A glutamate on one helix of the target, a bacterial HEPN domain-containing protein, sits amid a site of helices and loops rich in charged side chains. Facing it is a 73-residue minibinder that uses two helices. Every structure and binding effect here is computed, not measured.

Target sequence: MTTREDNPQDWFLFGADRLRGADVLFQAQGVTYLGIEALHEAVERYLKGYLVSKEQKLERTHDLARLLERAMAFDDGFEPYTLLADDLTQRFRAQHYPGGDLTDVGADYEALRKKAGDLIDLILKLTPQKHSK

Starting binder: FEGMTPERRAKQRAYREARIVKLTAQIRDLKRQLERAPDTEENAGFIAYTKEALAEAQRDLANVRADLRELLS

The predicted pose of the binder on its target:
Amino acid sequence: MTTREDNPQDWFLFGADRLRGADVLFQAQGVTYLGIEALHEAVERYLKGYLVSKEQKLERTHDLARLLERAMAFDDGFEPYTLLADDLTQRFRAQHYPGGDLTDVGADYEALRKKAGDLIDLILKLTPQKHSK
Amino acid sequence: FEGMTPERRAKQRAYREARIVKLTAQIRDLKRQLERAPDTEENAGFIAYTKEALAEAQRDLANVRADLRELLS
């Protein structure tokens, strides 16, 4: 199966894979840096899929705040997630490469995960899949 | 941006203005990190990574500014 950058469903496929990875890691080991990486990658891919569904050209960025502000142009429902987007991006950067401050990277992970899940649910609600069967 | 109410347009503009402030501060901090990093083999990976992060932040800032120009037109 060949995936396509212009297909929102392919982005959601990759996002769901990362989200499952984050959840499996948390269940097995609690908070991990890899879990933070996976959660960020999941949200990034869902936001990119949403933007593709709005026929938007993707930008080279891992900054969830940038992706979210573009989504906010289409729907005010994204506004409650601005702090999440900043926070998760900062955590991602802190653990992605040596040199960052790891002090708060794992703090309040369950609340972070819940808020990220709510954002993903909103994206899916606003981007109906093509039906099958 | 088109068809947006004046209230919604003002809100989108204000958000971009706040984002520009944050990105400008982020870029300043990244430049400071590069200034302070000893140019050694041990730091080469950190320097390269930080230069890529700086380039990304600069791209994001340019794109936010482009959005703001469109919102003001």
């Amino acid at each position: 199966m060949t995936t396509r950058e212009d297909n929102p469903q392919d982005w959601f496929l990759f996002g769901a894979d990362r989200l499952r990875g984050a959840d499996v890691l948390f269940q097995a080991q609690g908070v991990t840096y890899l879990g933070i990486e996976a959660l960020h990658e999941a949200v990034e891919r869902y936001l990119k899929g949403y933007l593709v569904s709005k026929e938007q050209k993707l930008e080279r960025t891992h900054d969830l705040a940038r992706l979210l502000e573009r989504a906010m142009a289409f729907d005010d429902g994204f506004e409650p997630y601005t702090l999440l987007a900043d926070d998760l991006t900062q955590r991602f950067r802190a653990q992605h490469y040596p040199g960052g401050d790891l002090t708060d990277v794992g703090a309040d992970y369950e609340a972070l995960r819940k808020k990220a899940g709510d954002l993903i649910d909103l994206i899916l609600k606003l981007t109906p899949q093509k039906h099958s069967k | 941006f088109e068809g947006m109410t004046p209230e919604r347009r003002a809100k989108q503009r204000a958000y971009r203005e706040a984002r520009i402030v944050k990105l400008t501060a982020q870029i300043r901090d990244l430049k400071r990190q590069l200034e302070r990093a000893p140019d050694t083999e041990e730091n080469a990976g950190f320097i390269a990574y930080t230069k890529e992060a700086l380039a990304e932040a600069q791209r994001d800032l340019a794109n936010v500014r482009a959005d703001l120009r469109e919102l003001l037109s």

That glutamate is target Glu69. Each design mutates the binder and is compared with the parent sequence, the best one so far.

What is the expected binding outcome of arginine 59 to glutamine? Probably diminished binding. On the binder's second helix, Arg59 lies against target Arg60 and hydrogen bonds to its backbone, despite their shared charge. The shorter glutamine makes no lasting contact, so reach appears to matter more than repulsion.

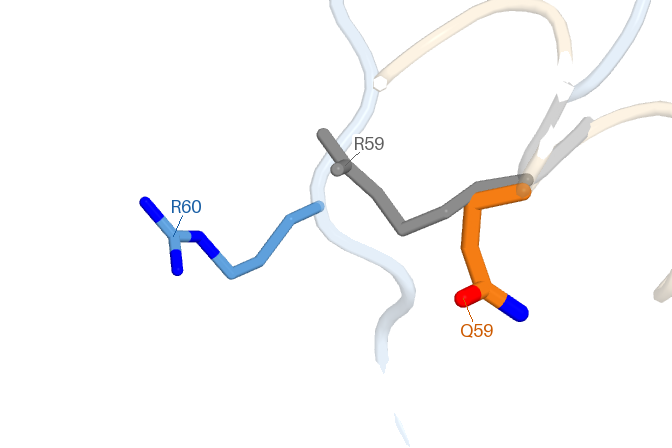
Arginine 59 to glutamine beside target Arg60, with the old side chain gray, the new one orange and target residues blue. In every panel, a dashed line is a polar contact in that particular model; the text goes by what most predictions agree on, which may be fewer bonds.

With phenylalanine 46 to methionine and aspartate 60 to leucine, is binding tightened or loosened? Greatly loosened, by prediction, with no reliable bound structure. Binder Phe46 only grazes target Tyr97, whereas binder Asp60 hydrogen bonds to target Thr61. Leucine cannot make that bond, a plausible cause, though the mutations are not separated.

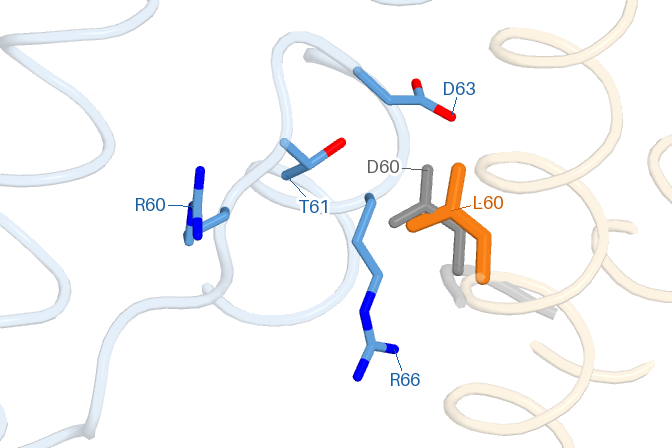
Aspartate 60 to leucine, with target Arg60, Thr61, Asp63 and Arg66.

Does pairing arginine 8 to tyrosine with glutamate 56 to arginine favour or disfavour binding? It is predicted to disfavour it strongly, leaving the binder's placement uncertain. On the first helix, Arg8 forms a salt bridge with target Asp76; on the second, Glu56 forms one with target Arg93. Both residues also bond to target backbone, and neither replacement keeps the complementary charge.

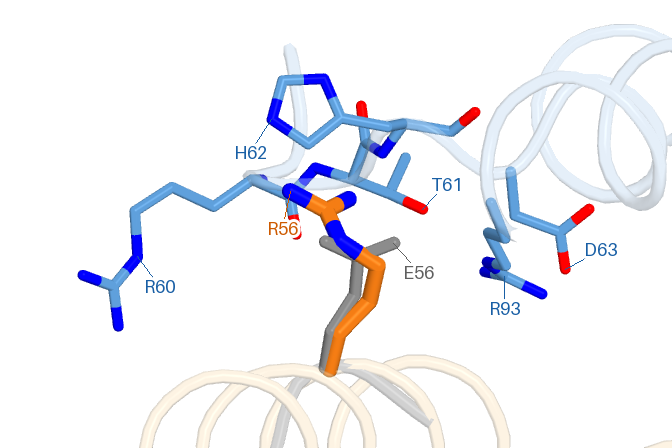
Glutamate 56 to arginine, laid onto the parent's pose, with target Thr61, His62 and Arg93.

Is arginine 16 to asparagine predicted to improve on the parent sequence? No, it is a large step backward. Binder Arg16 rests on target Glu69 and bonds to its backbone. Asparagine still touches and bonds to Glu69, although binder Gln12 loses its bond to target Met72. These contacts hardly explain so large a drop; losing positive charge near the glutamate may contribute.

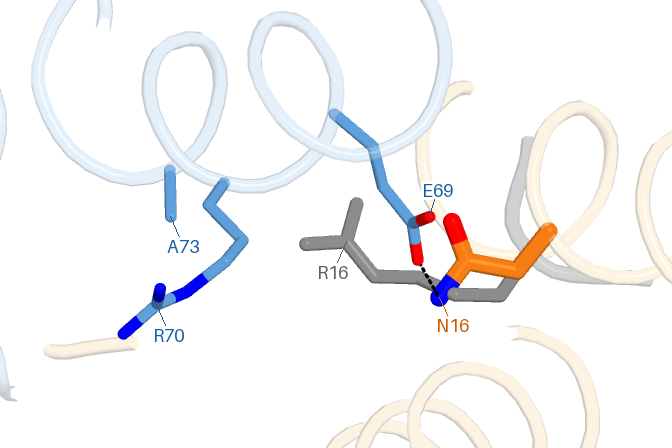
Arginine 16 to asparagine, with target Glu69, Arg70 and Ala73.

Is there any binding benefit from phenylalanine 1 to lysine with phenylalanine 46 to leucine? No predicted benefit or harm, so the parent stays. In the binder's opening loop, lysine gives up Phe1's contact with target Ala73. Leu46 brushes target Tyr97 and Pro98, and binder Gly45 gains a backbone bond to Tyr97. Neither ring seems essential.

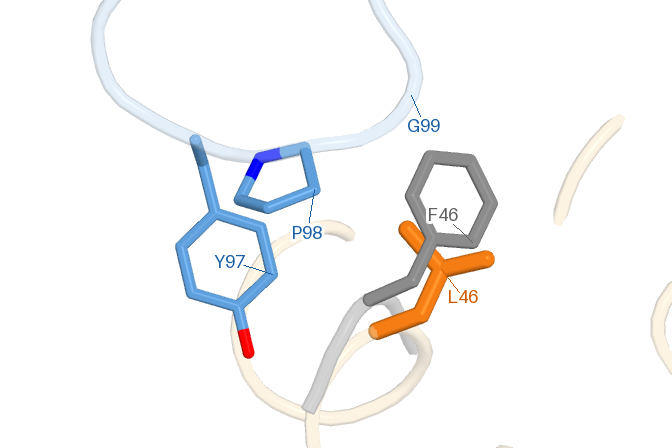
Phenylalanine 46 to leucine, with target Tyr97, Pro98 and Gly99.

Does the glutamate 56 to lysine design hold the target more tightly? Seemingly not; its modelled grip loosens greatly. Binder Glu56 fits against target Thr61 and His62 while pairing with Arg93. Lysine only skims target Asp63 and Arg93, and the binder shifts position. A positive charge facing that arginine probably undoes an anchor.

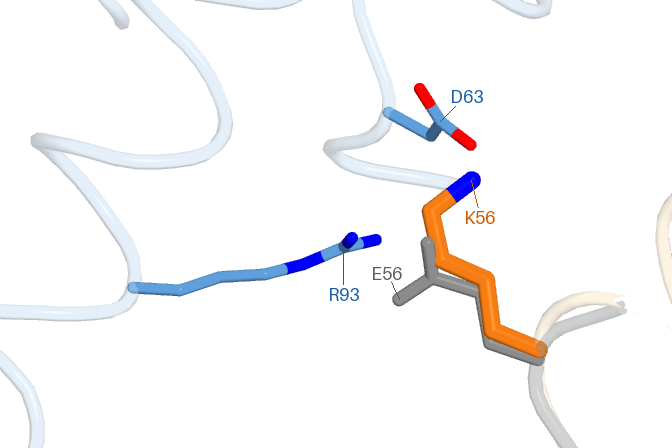
Glutamate 56 to lysine, with the old binder laid onto the new pose, near target Asp63 and Arg93.

What is the expected outcome of arginine 19 to serine? Probably improved binding, and this design becomes the parent sequence. Arg19, on the first helix, forms salt bridges with target Asp63 and Glu69, while serine simply hydrogen bonds to Glu69. The contacts do not explain the gain, though a smaller residue may relieve crowding.

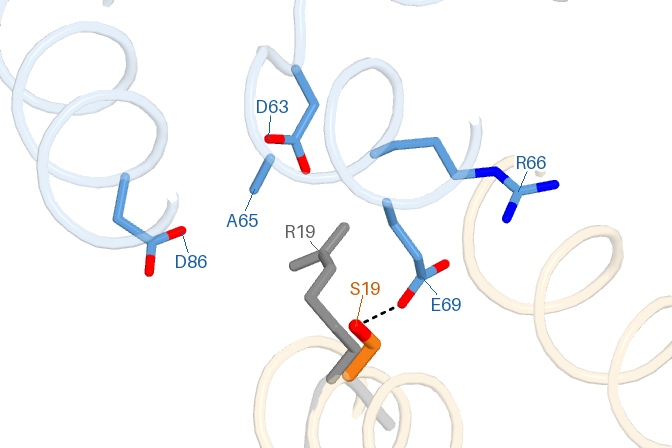
Arginine 19 to serine, with target Asp63, Ala65 and Glu69.

With lysine 11 to glutamate and glutamine 26 to glycine, is binding tightened or loosened? Loosened, by the look of the prediction. Binder Lys11 pairs with target Glu79, but glutamate loses that bridge and sits near the like-charged target Asp76. Glycine removes only a faint touch on target Arg93, yet could also weaken the first helix.

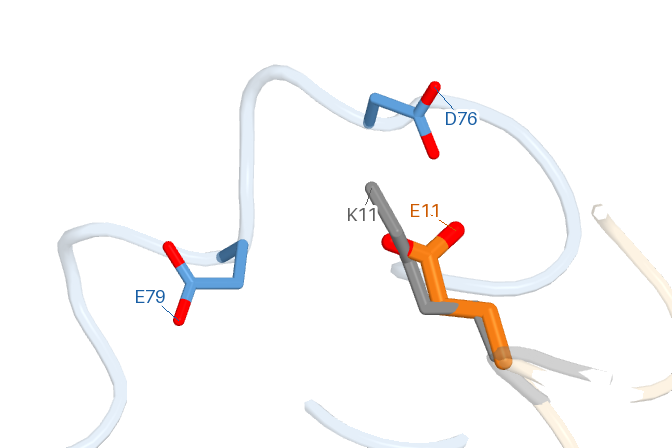
Lysine 11 to glutamate, with target Asp76 and Glu79.

Does asparagine 63 to glutamine favour or disfavour binding? It sharply disfavours predicted binding, and no dependable complex emerges. Asn63, on the second helix, rests against target Glu59. Glutamine offers the same amide one carbon farther out, which suggests a tight limit on length, although that modest contact does not explain the scale of the loss.

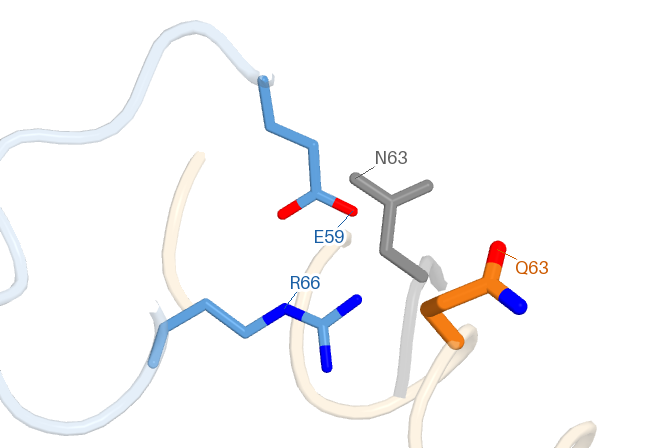
Asparagine 63 to glutamine, with target Glu59 and Arg66.

Is arginine 8 to isoleucine with leucine 23 to alanine a predicted improvement? No, a major setback. Binder Arg8 bonds to the backbone of target Met72 and Ala73 and pairs with Asp76, while Leu23 hardly reaches target Asp63. Neither replacement keeps a steady contact, and binder Lys11 and Tyr15 swap target Glu79 for Asp76. Losing the arginine is the likelier cause.

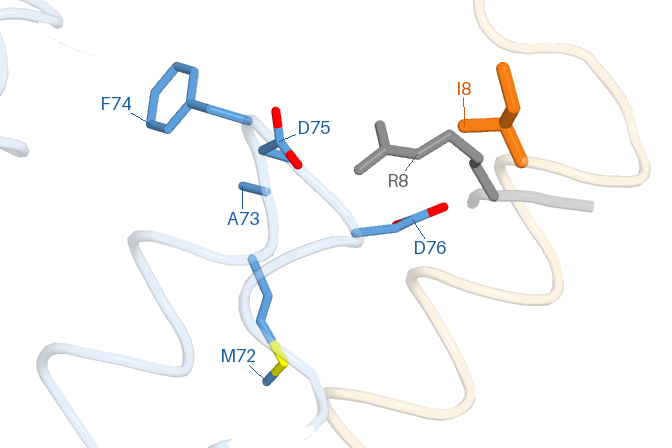
Arginine 8 to isoleucine, with target Met72, Ala73 and Asp76.

Is there any benefit from arginine 16 to isoleucine with valine 64 to glycine? None; the pair is a severe predicted liability, with no trustworthy binding arrangement. In this parent, binder Arg16 forms a salt bridge with target Glu69, and Val64 leans on target Arg66. Isoleucine removes the charge and glycine the side chain, so either could be responsible.

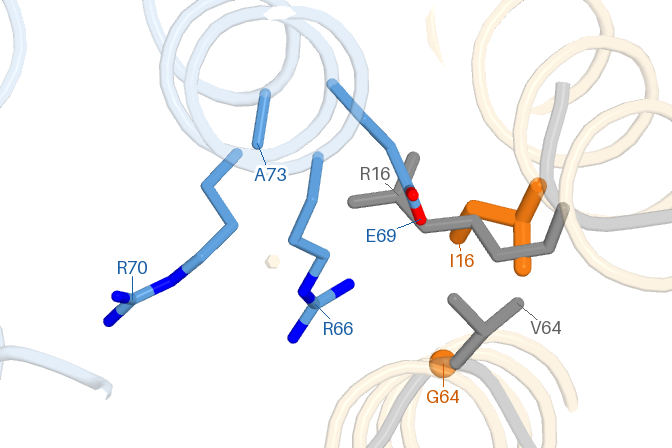
Arginine 16 to isoleucine and valine 64 to glycine, with target Arg66 and Glu69.

Does the aspartate 60 to asparagine design hold on more tightly? Seemingly not; its computed grip stays similar, and the parent is kept. Binder Asp60 bonds to target Thr61 but lies near the acidic Glu59 and Asp63. Neutral asparagine keeps that bond, adds one to target Asp63 and touches Arg66. Tidier local chemistry brings no clear gain by itself.

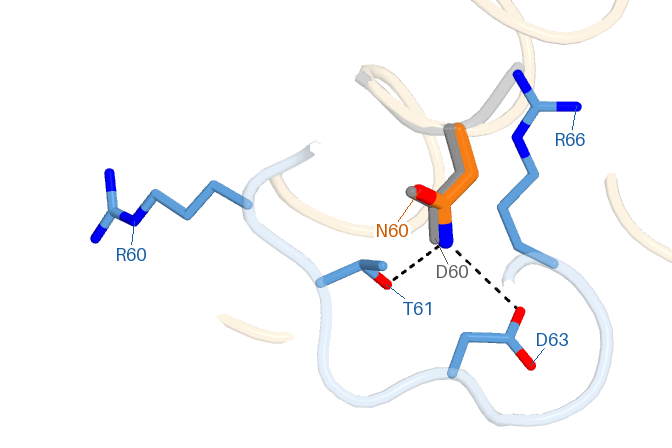
Aspartate 60 to asparagine, with target Thr61, Asp63 and Arg66.

What is the expected outcome of lysine 11 to glutamate with arginine 59 to proline? Probably much diminished binding, with no credible placement on the target. The first mutation reverses the charge facing target Glu79. The second removes the side chain lying along target Arg60, and proline may also kink the binder's second helix.

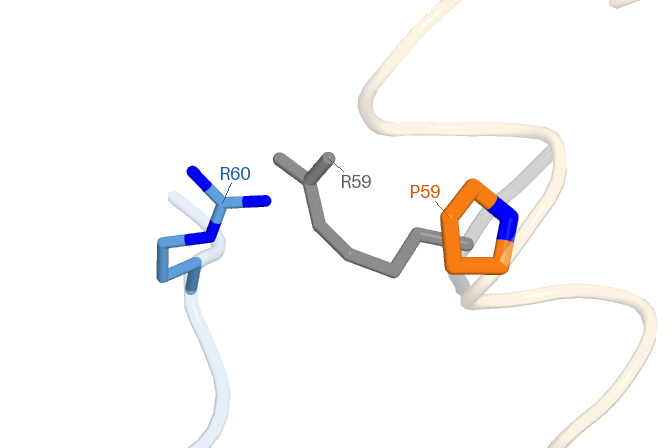
Arginine 59 to proline, laid onto the parent's pose, with target Arg60.

With arginine 8 to glutamine, glutamine 26 to glutamate and phenylalanine 46 to lysine, is binding tightened or loosened? Greatly loosened in the prediction, which settles on no convincing complex. Binder Gln26 barely meets target Arg93, and Phe46 here rests on target Tyr97. Glutamine at position 8 cannot form the salt bridge to target Asp76, a likely contributor, though not an isolated one.

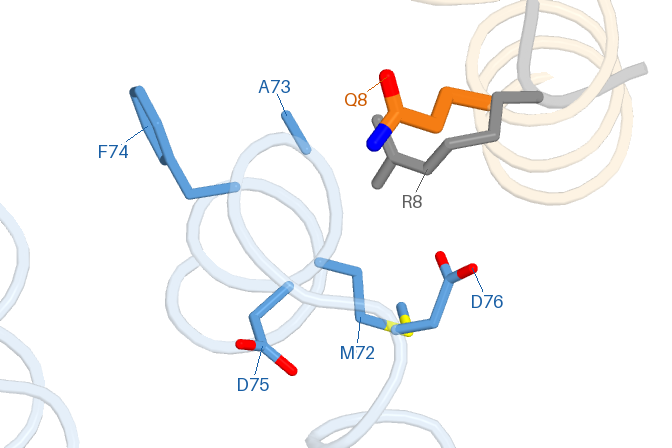
Arginine 8 to glutamine, laid onto the parent's pose, with target Met72, Ala73 and Asp76.

Does arginine 59 to lysine favour or disfavour binding? It is predicted to disfavour it. Lysine keeps the hydrogen bond to the backbone of target Arg60 but no longer lies against that residue. Together with the glutamine result, this suggests that arginine's length and flat guanidinium group supply useful packing.

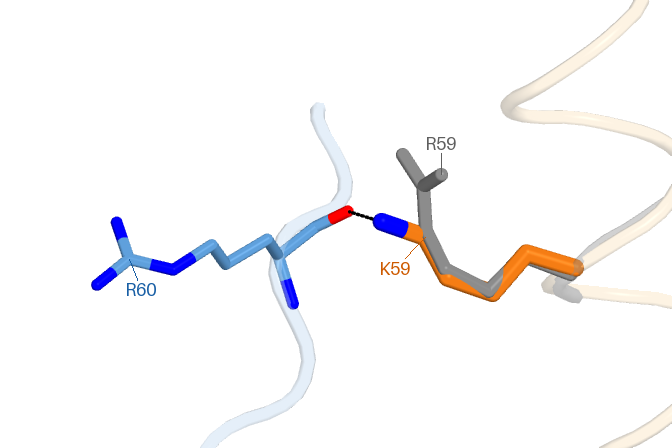
Arginine 59 to lysine, with target Arg60.

Is aspartate 60 to asparagine with aspartate 67 to histidine predicted to improve on the parent sequence? No, it falls far behind, and its position on the target is unresolved. Binder Asp67 forms a salt bridge with target Arg66, albeit near Glu69. Since Asn60 alone is tolerated, replacing this acid with histidine probably does the damage.

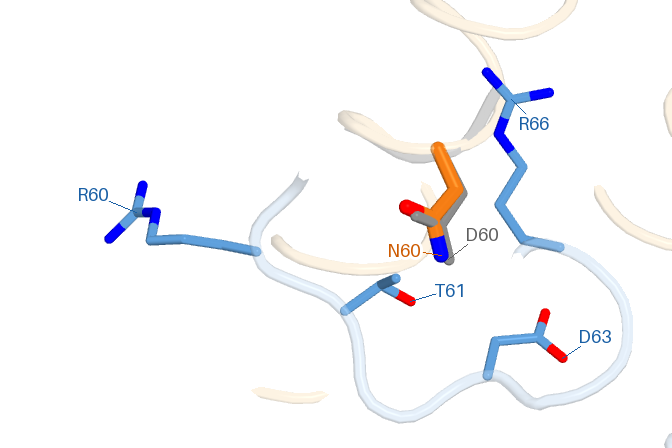
Aspartate 60 to asparagine, laid onto the parent's pose, with target Thr61, Asp63 and Arg66.

Is there any benefit from glutamine 12 to leucine with valine 64 to threonine? Yes, a predicted benefit, and both mutations enter the parent sequence. Leu12 trades a bond to the backbone of target Met72 for nonpolar contact with Met72 and Ala73. Thr64, similar in shape to valine, adds a hydroxyl that bonds to target Arg66. Each suits its surroundings, but their separate contributions are unknown.

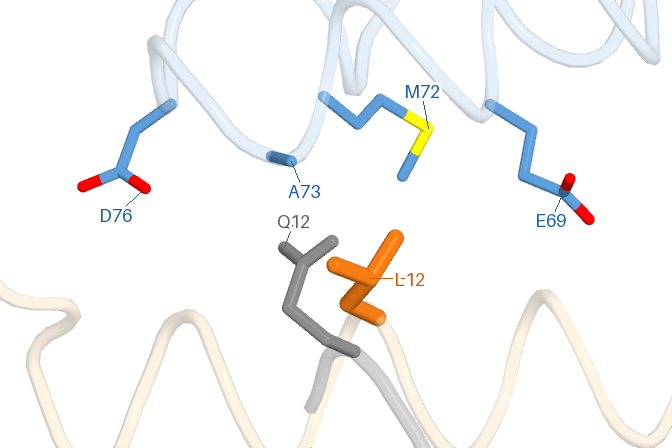
Glutamine 12 to leucine, with target Met72 and Ala73.

Does the design with phenylalanine 1 to leucine, threonine 50 to lysine and aspartate 60 to asparagine hold on more tightly? Seemingly yes, by prediction, and it becomes the parent. Leu1 touches target Ala73 as well as Phe74, which Phe1 already reaches. Position 50 makes no steady contact either way. Asn60 keeps the bond to target Thr61 without repelling nearby acids. It makes little difference alone in an earlier parent, so no single mutation can be credited.

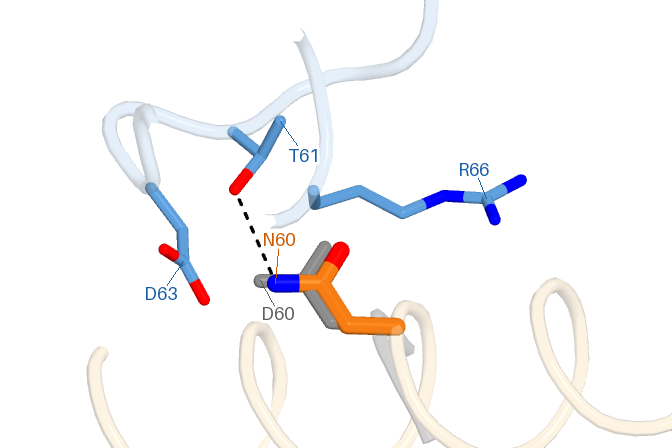
Aspartate 60 to asparagine, with target Thr61, Asp63 and Arg66.

What is the expected outcome of leucine 1 to phenylalanine, leucine 12 to phenylalanine and tyrosine 15 to histidine? Probably diminished binding, so the parent stands. Phe1 loses hold of target Ala73 and Phe74, while Phe12 still covers Met72 and Ala73. Binder Tyr15 spans target Glu69, Met72 and Thr82, but the smaller histidine reaches only Met72. Reduced packing may explain the decline.

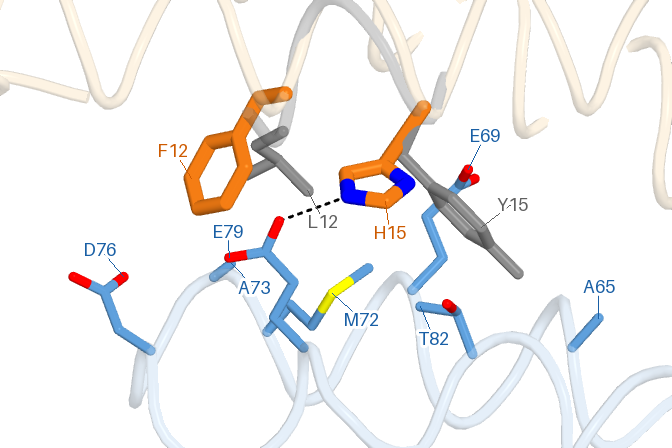
Tyrosine 15 to histidine and leucine 12 to phenylalanine, with target Glu69, Met72, Ala73 and Thr82.

The best design therefore carries Leu1, Leu12, Ser19, Lys50, Asn60 and Thr64. It is predicted to bind far better than the starting binder, with a confidently modelled interface.

Final binder: LEGMTPERRAKLRAYREASIVKLTAQIRDLKRQLERAPDTEENAGFIAYKKEALAEAQRNLANTRADLRELLS

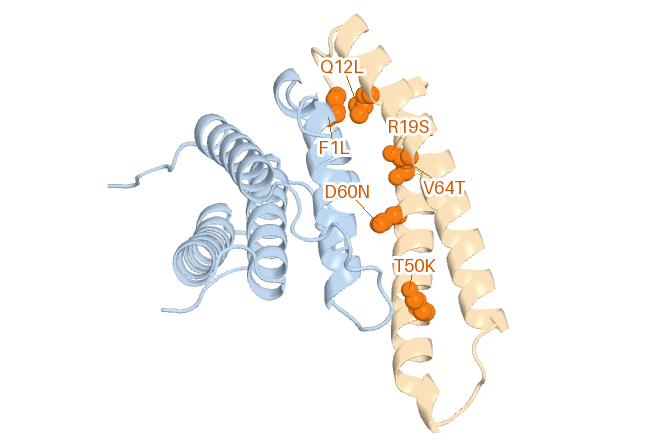
The final complex, with the target pale blue, the binder pale orange and side chains that differ from the start as orange spheres.

On the binder's first helix, the predictions favour positive side chains facing the target's acids: Arg8 at Asp76, Arg16 at Glu69 and probably Lys11 at Glu79. Leucines at binder positions 1 and 12 suit the nonpolar patch of target Met72, Ala73 and Phe74, with Tyr15 spanning the surface beside it. At position 19, small serine is preferred to arginine.

On the second helix, they favour the acids Glu56 and Asp67 opposite target Arg93 and Arg66, Arg59 along target Arg60, and compact polar residues at 60, 63 and 64 near target Thr61, Glu59 and Arg66. They argue against reversing the charge at 56, replacing the arginines at 8, 16 and 59, lengthening Asn63 and, less certainly, placing glycine or proline in the helices.